Designing a minibinder against a bacterial PadR domain protein

The target was the bacterial transcription regulator PadR N-terminal domain-containing protein.

Target sequence: MTGREPDIGSLETEMNRGFLHILALALLEKDMYGYSMVKHIEGLGYRVEENTLYPLLRRLEKNGWITSKWDLSGDRPRKFYAVTAAGRALRAGLLEVWKNQNRILDEIRKENANVQ

Starting binder: MSPEERERDRRTVARIYERLREFGYSRKILPKIIKYFILQDPEETLKVLDQVKTDPKMARYVNNFVKRNQ

Co-folded model of the target and the binder:
Amino acid sequence: MTGREPDIGSLETEMNRGFLHILALALLEKDMYGYSMVKHIEGLGYRVEENTLYPLLRRLEKNGWITSKWDLSGDRPRKFYAVTAAGRALRAGLLEVWKNQNRILDEIRKENANVQ
Amino acid sequence: MSPEERERDRRTVARIYERLREFGYSRKILPKIIKYFILQDPEETLKVLDQVKTDPKMARYVNNFVKRNQ
């Protein structure tokens, strides 16, 4: 039986899906085009593919947390997104979950540093 | 994406391809249609193409997109 490196890729993927919901809703503090969301996220140093982001945005819209419309005024079609009142409530709740999770992990890291 | 959502998307995309054939567009445009229309929203893409028959501004928009991206 050979040892194998742990496969963190599947766990990272799961974590990123949750994070992308928070990130998308936070970016939509102001209305944005989807392509601008991709570029903004890349500028923050986090890689996201369009084939990951757009299905998520469609799901957020089906649940009533964002709205969208085509902007057909330019050379190519662009979807323009806005957050709804329900989406703003979800965003606030998810940000509180994230903050609390970070606080808990920080407490544990402090405890571990004191053991040694 | 759930398996059900993927299958729904596949059916919608198949209908989009049928519309493009009905309109006589070359298969060479498909990568651009995928990139700029389908990837963003397959269901809304189908609605746009359905409007080509009844909305002259929509027909012009789609025709111009095809010409630019051949």
């Amino acid at each position: 039986m050979t040892g194998r490196e742990p496969d963190i890729g599947s766990l990272e993927t799961e974590m990123n899906r949750g994070f992308l919901h928070i990130l998308a809703l936070a970016l939509l503090e102001k209305d944005m085009y989807g392509y601008s969301m991709v570029k903004h996220i890349e500028g923050l140093g986090y890689r996201v593919e369009e084939n990951t982001l757009y299905p998520l945005l469609r799901r957020l819209e089906k649940n009533g947390w964002i709205t969208s419309k085509w902007d057909l005024s330019g050379d190519r079609p662009r979807k323009f997104y806005a957050v709804t009142a329900a989406g703003r409530a979800l965003r606030a709740g998810l940000l509180e979950v994230w903050k609390n999770q970070n606080r808990i992990l920080d407490e544990i890291r402090k405890e571990n540093a004191n053991v040694q | 994406m759930s398996p059900e959502e993927r299958e729904r998307d596949r059916r919608t995309v198949a209908r989009i391809y049928e519309r493009l054939r009905e309109f006589g567009y070359s298969r060479k445009i498909l990568p651009k249609i995928i990139k700029y229309f389908i990837l963003q929203d397959p269901e809304e893409t189908l609605k746009v193409l359905d409007q080509v028959k009844t909305d002259p501004k929509m027909a012009r928009y789609v025709n111009n997109f095809v010409k630019r991206n051949q």

All structures here were computed rather than measured, and the effect of each edit was inferred from those predictions.

Round 1. The starting binder, the first baseline, received M1S, Y36E and Q40E. Its M1 only grazed target R58 and R59, while Y36 lay against R76 and P77. Binder Q40 packed on target Y54, W70 and K79 and hydrogen-bonded to the backbone of P77 and K79. The edits were predicted to weaken binding greatly and were discarded. No reliable binding pose emerged. Glutamate lacks the hydrogen-bond donor of glutamine, which may have mattered at position 40, but the three edits could not be separated.

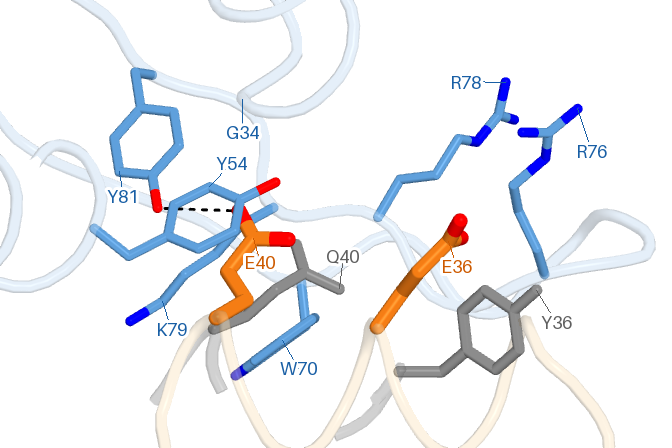
Binder edits Q40E and Y36E near target Y54, W70, R76 and K79, with old side chains in gray, new ones in orange and target residues in blue. The close-ups each come from a single predicted structure, whose polar contacts are dashed; some don't hold up in repeat predictions, and the text doesn't count them.

Round 2. Y36F, L39F and E43A were made together. Binder Y36 rested on target R76 and P77; L39 packed against E50, N51 and Y54 and formed a backbone hydrogen bond with R58; E43 had no consistent partner. This variant ranked far lower than the baseline, and its placement on the target was uncertain. A phenyl ring may have been too bulky for the loop at position 39, although the lost hydroxyl or charge could also have contributed.

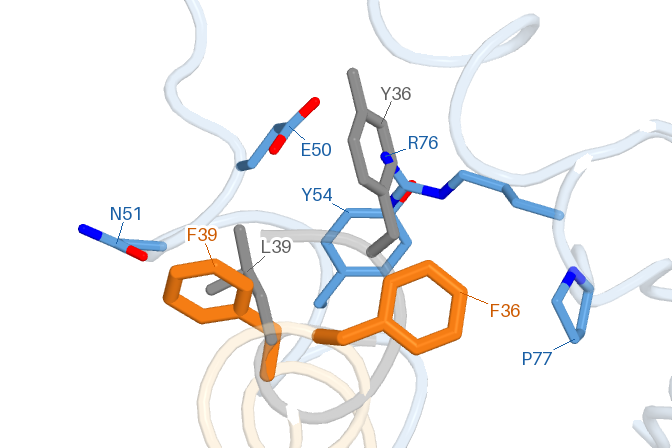
Binder edits L39F and Y36F beside target E50, N51, Y54, R76 and P77.

Round 3. The single edit Q51E placed a negative charge in the binder's third helix, where Q51 had made no lasting contact with the target. It was predicted to be beneficial, and the variant became the baseline. E51 itself only brushed target W70, but the binder settled into a different pose. Binder Y36 gained a hydrogen bond to the backbone of target D75, I38 met Y54, and L39 moved from E50 and N51 onto W70. The salt bridge from binder D9 to target R58 was lost. The benefit probably came from this rearrangement, though the contacts did not explain why E51 brought it about.

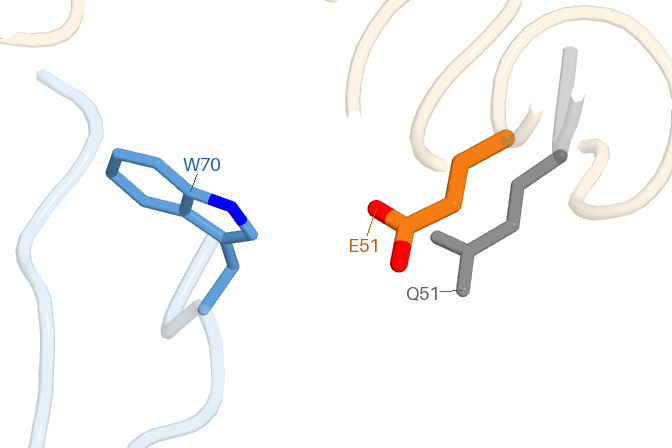
Binder edit Q51E near target W70, with the old binder superimposed on the new pose.

Round 4. K35D, V48M and M58Y were tried on the new baseline. Binder K35 had only a glancing contact with target R76, whereas V48 packed on W70 and M58 on both W70 and L72. The combination was computed to be strongly unfavorable and was dropped. It yielded no dependable pose. Enlarging two side chains that met the same tryptophan might have crowded this nonpolar patch, but the charge reversal at position 35 was another possible cause.

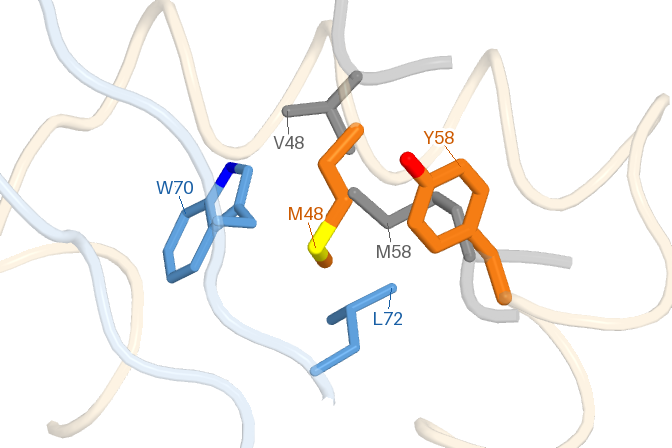
Binder edits M58Y and V48M next to target W70 and L72.

Round 5. The edits were Y36D, I38T and E44L. Binder Y36 hydrogen-bonded to the target's D75 backbone and leaned on R76 and P77, and I38 touched Y54. Binder E44 lay along target R58 and formed a salt bridge with K79, while sitting near the similarly charged E61. The variant was predicted to bind much worse and could not be placed with confidence. Shorter side chains at 36 and 38 offered less packing surface, and leucine could not pair with a lysine; any of these losses might have been responsible.

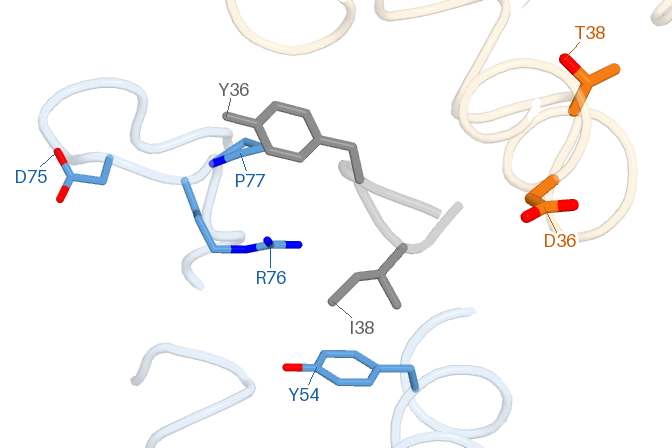
Binder edits Y36D and I38T, overlaid on the baseline pose, with target Y54, D75, R76 and P77.

Round 6. Next came E43D, K57M and Y61R. Binder E43 formed a salt bridge with target R58, and K57 rested on L72. Binder Y61 packed against target L72, R76 and P77 and hydrogen-bonded to the backbone of G74, D75 and R76. The set was predicted to be highly deleterious, so the baseline stood. No trustworthy pose was found. Plausibly, arginine was a poor substitute for a ring so close to the positive R76, or the shorter aspartate reached R58 less easily.

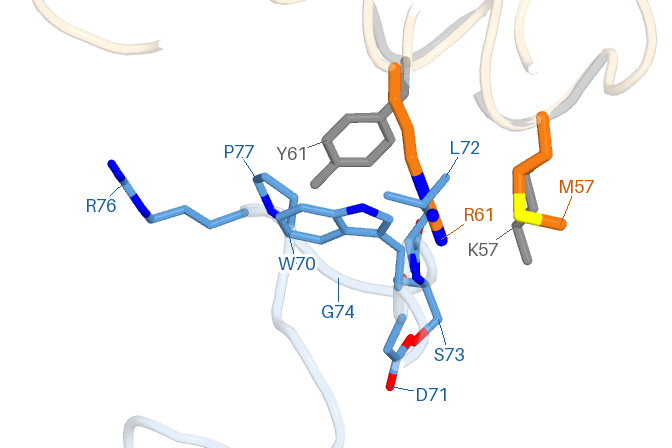
Binder edits Y61R and K57M, overlaid on the baseline pose, with target L72, G74, R76 and P77.

Round 7. This round combined K35T, F37V and V48Y. Binder K35 skimmed target R76, F37 packed on W70 and P77, and V48 also lay against W70. The variant ranked far below the baseline, with no well-defined pose. A small side chain had replaced a ring at 37 and the reverse had happened at 48, so the surface facing target W70 may have acquired both a gap and a bulge.

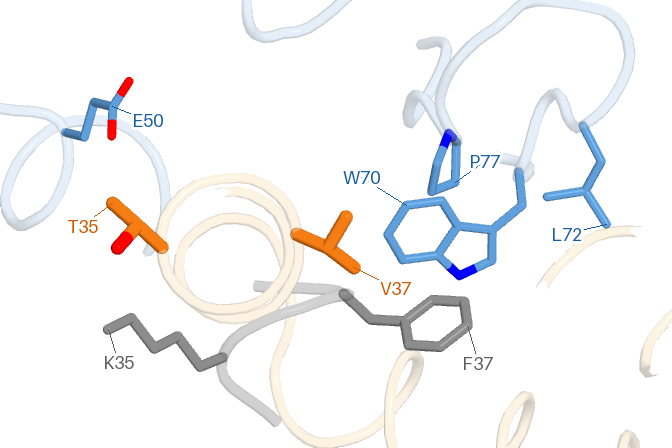
Binder edits F37V and K35T with target E50, W70, L72 and P77.

Round 8. E43Q and E44K accompanied Y61R. The two binder glutamates had formed salt bridges with target R58 and K79, respectively, and Y61 had held the target loop from L72 to P77. The edits were predicted to weaken binding severely and were set aside. The modelled arrangement was unreliable. Every edit made the binder more positive opposite R58, R76 or K79, so repulsion was a reasonable explanation, though no single edit could be blamed.

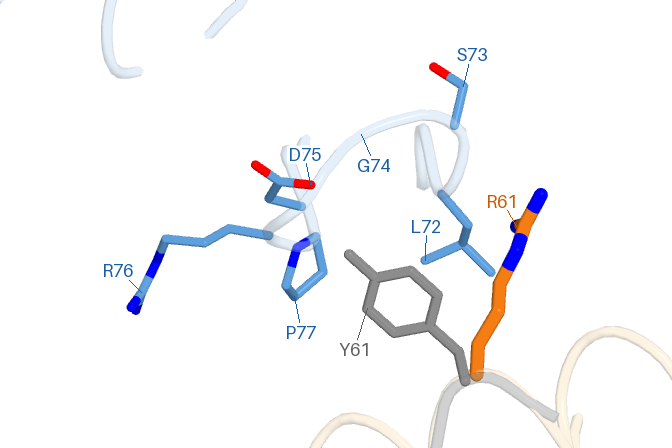
Binder edit Y61R, overlaid on the baseline pose, along the target loop from L72 to P77.

Round 9. The binder received F37K, I38A and D41S. Its F37 had contacted target W70 and P77, I38 had packed on Y54, and D41 had made salt bridges with R58 and K62. The result was computed to be very unfavorable, and no convincing pose remained. The edits removed an aromatic ring, trimmed a nonpolar side chain and erased a negative charge, which probably cost both packing and electrostatic attraction.

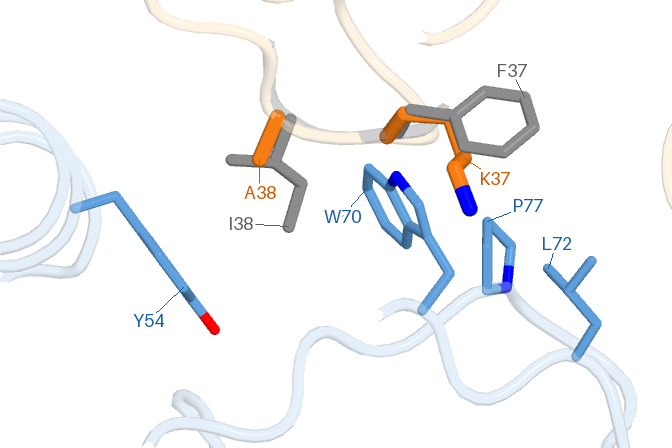
Binder edits F37K and I38A, overlaid on the baseline pose, with target Y54, W70, L72 and P77.

Round 10. F37Y, E43R and K57R changed the binder residues that touched target W70 and P77, paired with R58, and rested on L72, respectively. This variant was predicted to bind far worse than the baseline, and its position was again unresolved. E43R turned an attractive pair into two arginines, a likely liability. The added hydroxyl at 37 may also have suited its nonpolar surroundings poorly.

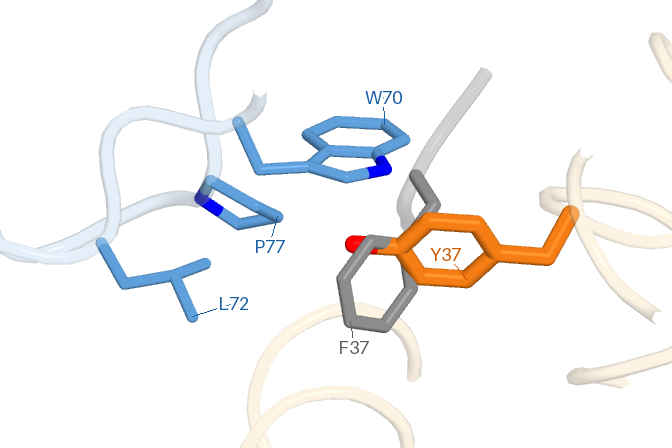
Binder edit F37Y, overlaid on the baseline pose, with target W70, L72 and P77.

Round 11. Y61F alone removed the hydroxyl from the binder tyrosine that packed on target L72, R76 and P77 and hydrogen-bonded to the backbone from G74 to R76. It was predicted to be strongly deleterious and was not kept. F61 still touched L72 and P77, but the hydrogen bonds vanished and the pose shifted. Binder Y36 lost its bond to target D75, I38 left Y54, and L39 slid from W70 back to E50 and N51, while Q40 met W70. In this sequence, the hydroxyl apparently helped to hold the pose reached in round 3.

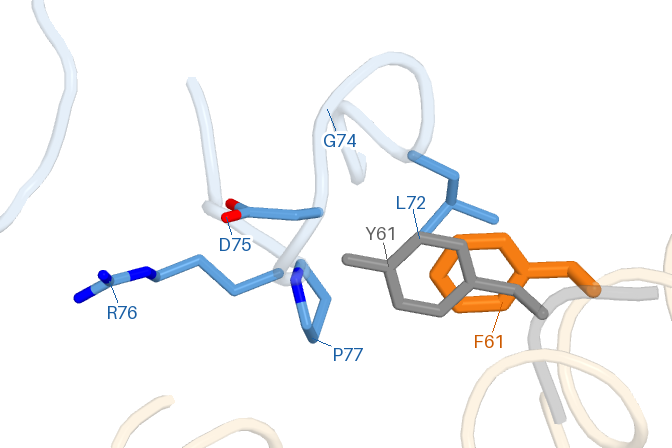
Binder edit Y61F beside target L72, G74, D75, R76 and P77.

Round 12. K35M, F37Y and D41Y were introduced together. Binder K35 had lightly touched target R76, F37 had sat against W70 and P77, and D41 had paired with R58 and K62. The variant ranked much lower and gave no credible pose. Replacing aspartate with a bulky neutral ring gave up the charge pairing at 41. F37Y had now appeared in two low-ranking variants, but each also lost an acidic partner of R58, leaving its own effect unknown.

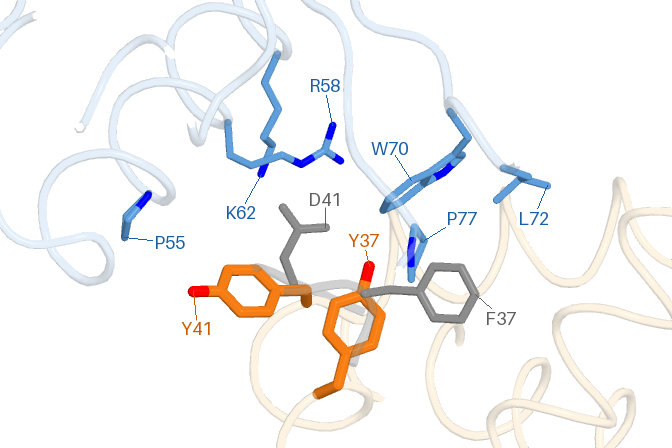
Binder edits F37Y and D41Y, overlaid on the baseline pose, with target R58, K62, W70 and P77.

Round 13. The edits were Y36E, I38R and Y61F. Binder Y36 and Y61 had both packed on target R76 and P77 and hydrogen-bonded to that loop's backbone, while I38 had rested on Y54. The combination was predicted to strengthen binding and became the baseline. Binder E36 kept its packing and added a salt bridge with target R76. R38 stayed against Y54 and formed a salt bridge with E50, and F61 packed on L72, D75, R76 and P77. Elsewhere, binder E44 gained a salt bridge with target R58, and D41 lost its bridge to K62.

Y61F alone had ranked far lower on the same baseline, so its effect depended on the accompanying edits. The new charge pairs may have anchored the binder well enough to make the tyrosine hydrogen bonds dispensable, though the contributions of E36 and R38 were not separated. Y36E had also been part of round 1, a reminder that a group's outcome says little about any one member.

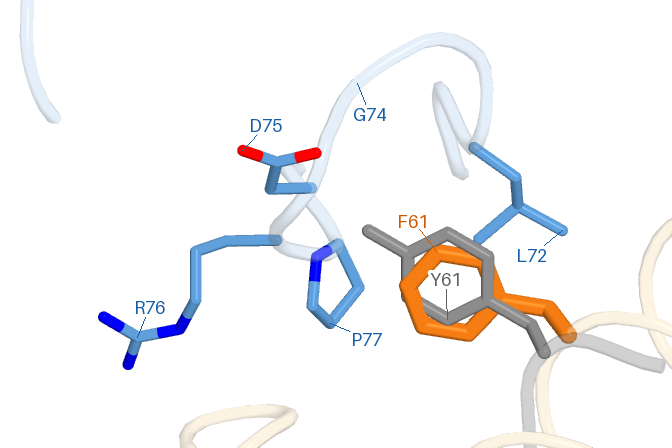
Binder edit Y61F, made together with Y36E and I38R, beside target L72, G74, D75, R76 and P77.

Round 14. Q40A shortened a binder loop residue that by now packed on target Y54, P55 and R58. It was predicted to weaken binding, and Q40 was retained. Alanine still touched P55 and R58 but no longer reached Y54, suggesting that the length of glutamine supplied useful packing against the tyrosine.

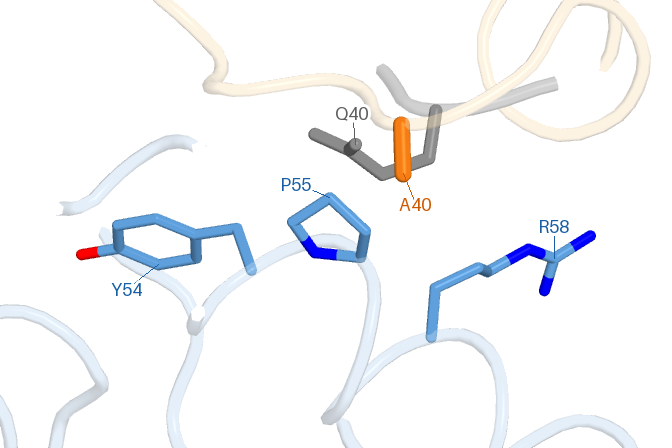
Binder edit Q40A with target Y54, P55 and R58.

Round 15. E44Y replaced the binder glutamate that formed salt bridges with target R58 and K79 and lay close to the negative E61. The edit was computed to be strongly unfavorable and was discarded. Y44 packed on R58 and K79 and hydrogen-bonded to K79, but both salt bridges were gone. Attraction to these basic residues evidently mattered more than the new packing or any relief of repulsion from E61.

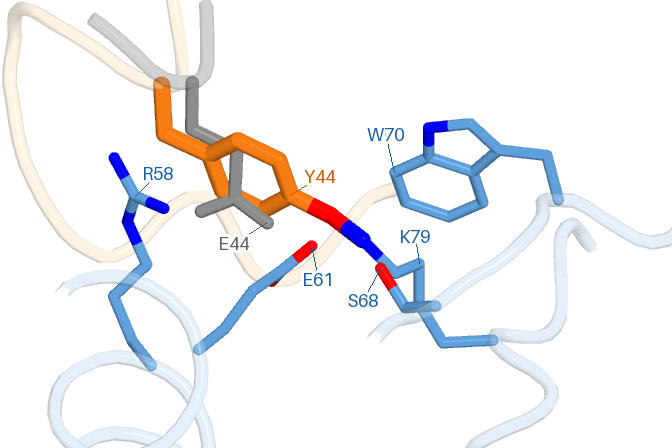
Binder edit E44Y among target R58, E61, W70 and K79.

Round 16. F37I exchanged the binder ring that packed on target W70 and P77 for a branched aliphatic side chain. The variant was predicted to bind far worse, with no dependable pose, and the baseline was unchanged. Since this edit stood alone, it suggested that hydrophobicity was not enough at position 37. The broad, flat ring probably fitted the tryptophan and proline in a way isoleucine could not.

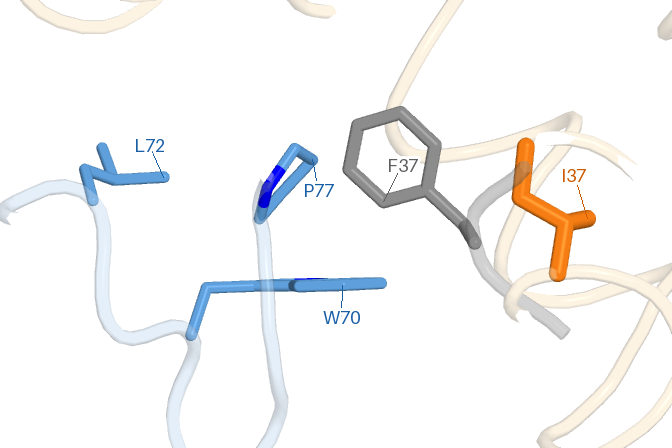
Binder edit F37I with target W70, L72 and P77.

The best design overall came from round 13 and carried Y36E, I38R, Q51E and Y61F. It ranked far higher than the starting binder, and its interface was predicted with confidence.

Final binder: MSPEERERDRRTVARIYERLREFGYSRKILPKIIKEFRLQDPEETLKVLDEVKTDPKMARFVNNFVKRNQ

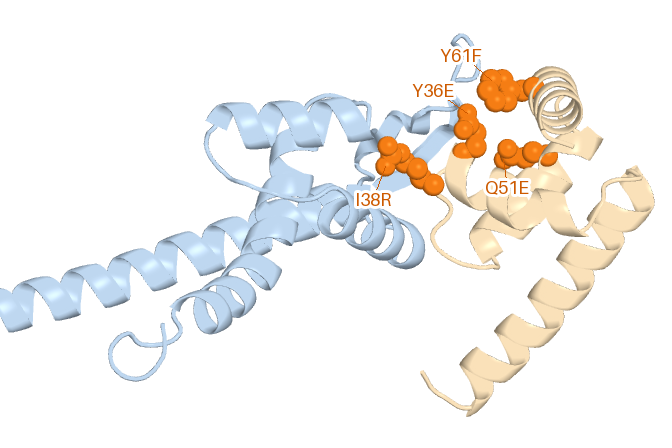
The whole final complex, with the target in pale blue, the binder in pale orange and side chains that differ from the start as orange spheres.

The predictions favored a binder that covered the target's W70, L72 and P77 with nonpolar side chains: F37, L39, V48, M58 and F61. The evidence was clearest for phenylalanine at 37. At 61, phenylalanine was favored only in the company of E36 and R38; without them, tyrosine ranked much higher. Binder Q40 supplied the reach to pack on target Y54, and E51 was predicted to help, apparently indirectly.

Around this patch, the predictions favored complementary charges: binder D41, E43 and E44 facing target R58, E44 also pairing with K79, E36 facing R76, and R38 facing E50. They argued against isoleucine at 37, alanine at 40 and trading the charge at 44 for a neutral ring. More tentatively, because the evidence came from combined edits, they also argued against larger side chains at binder positions 48 and 58, and against positive charges opposite the target's R58, R76 and K79.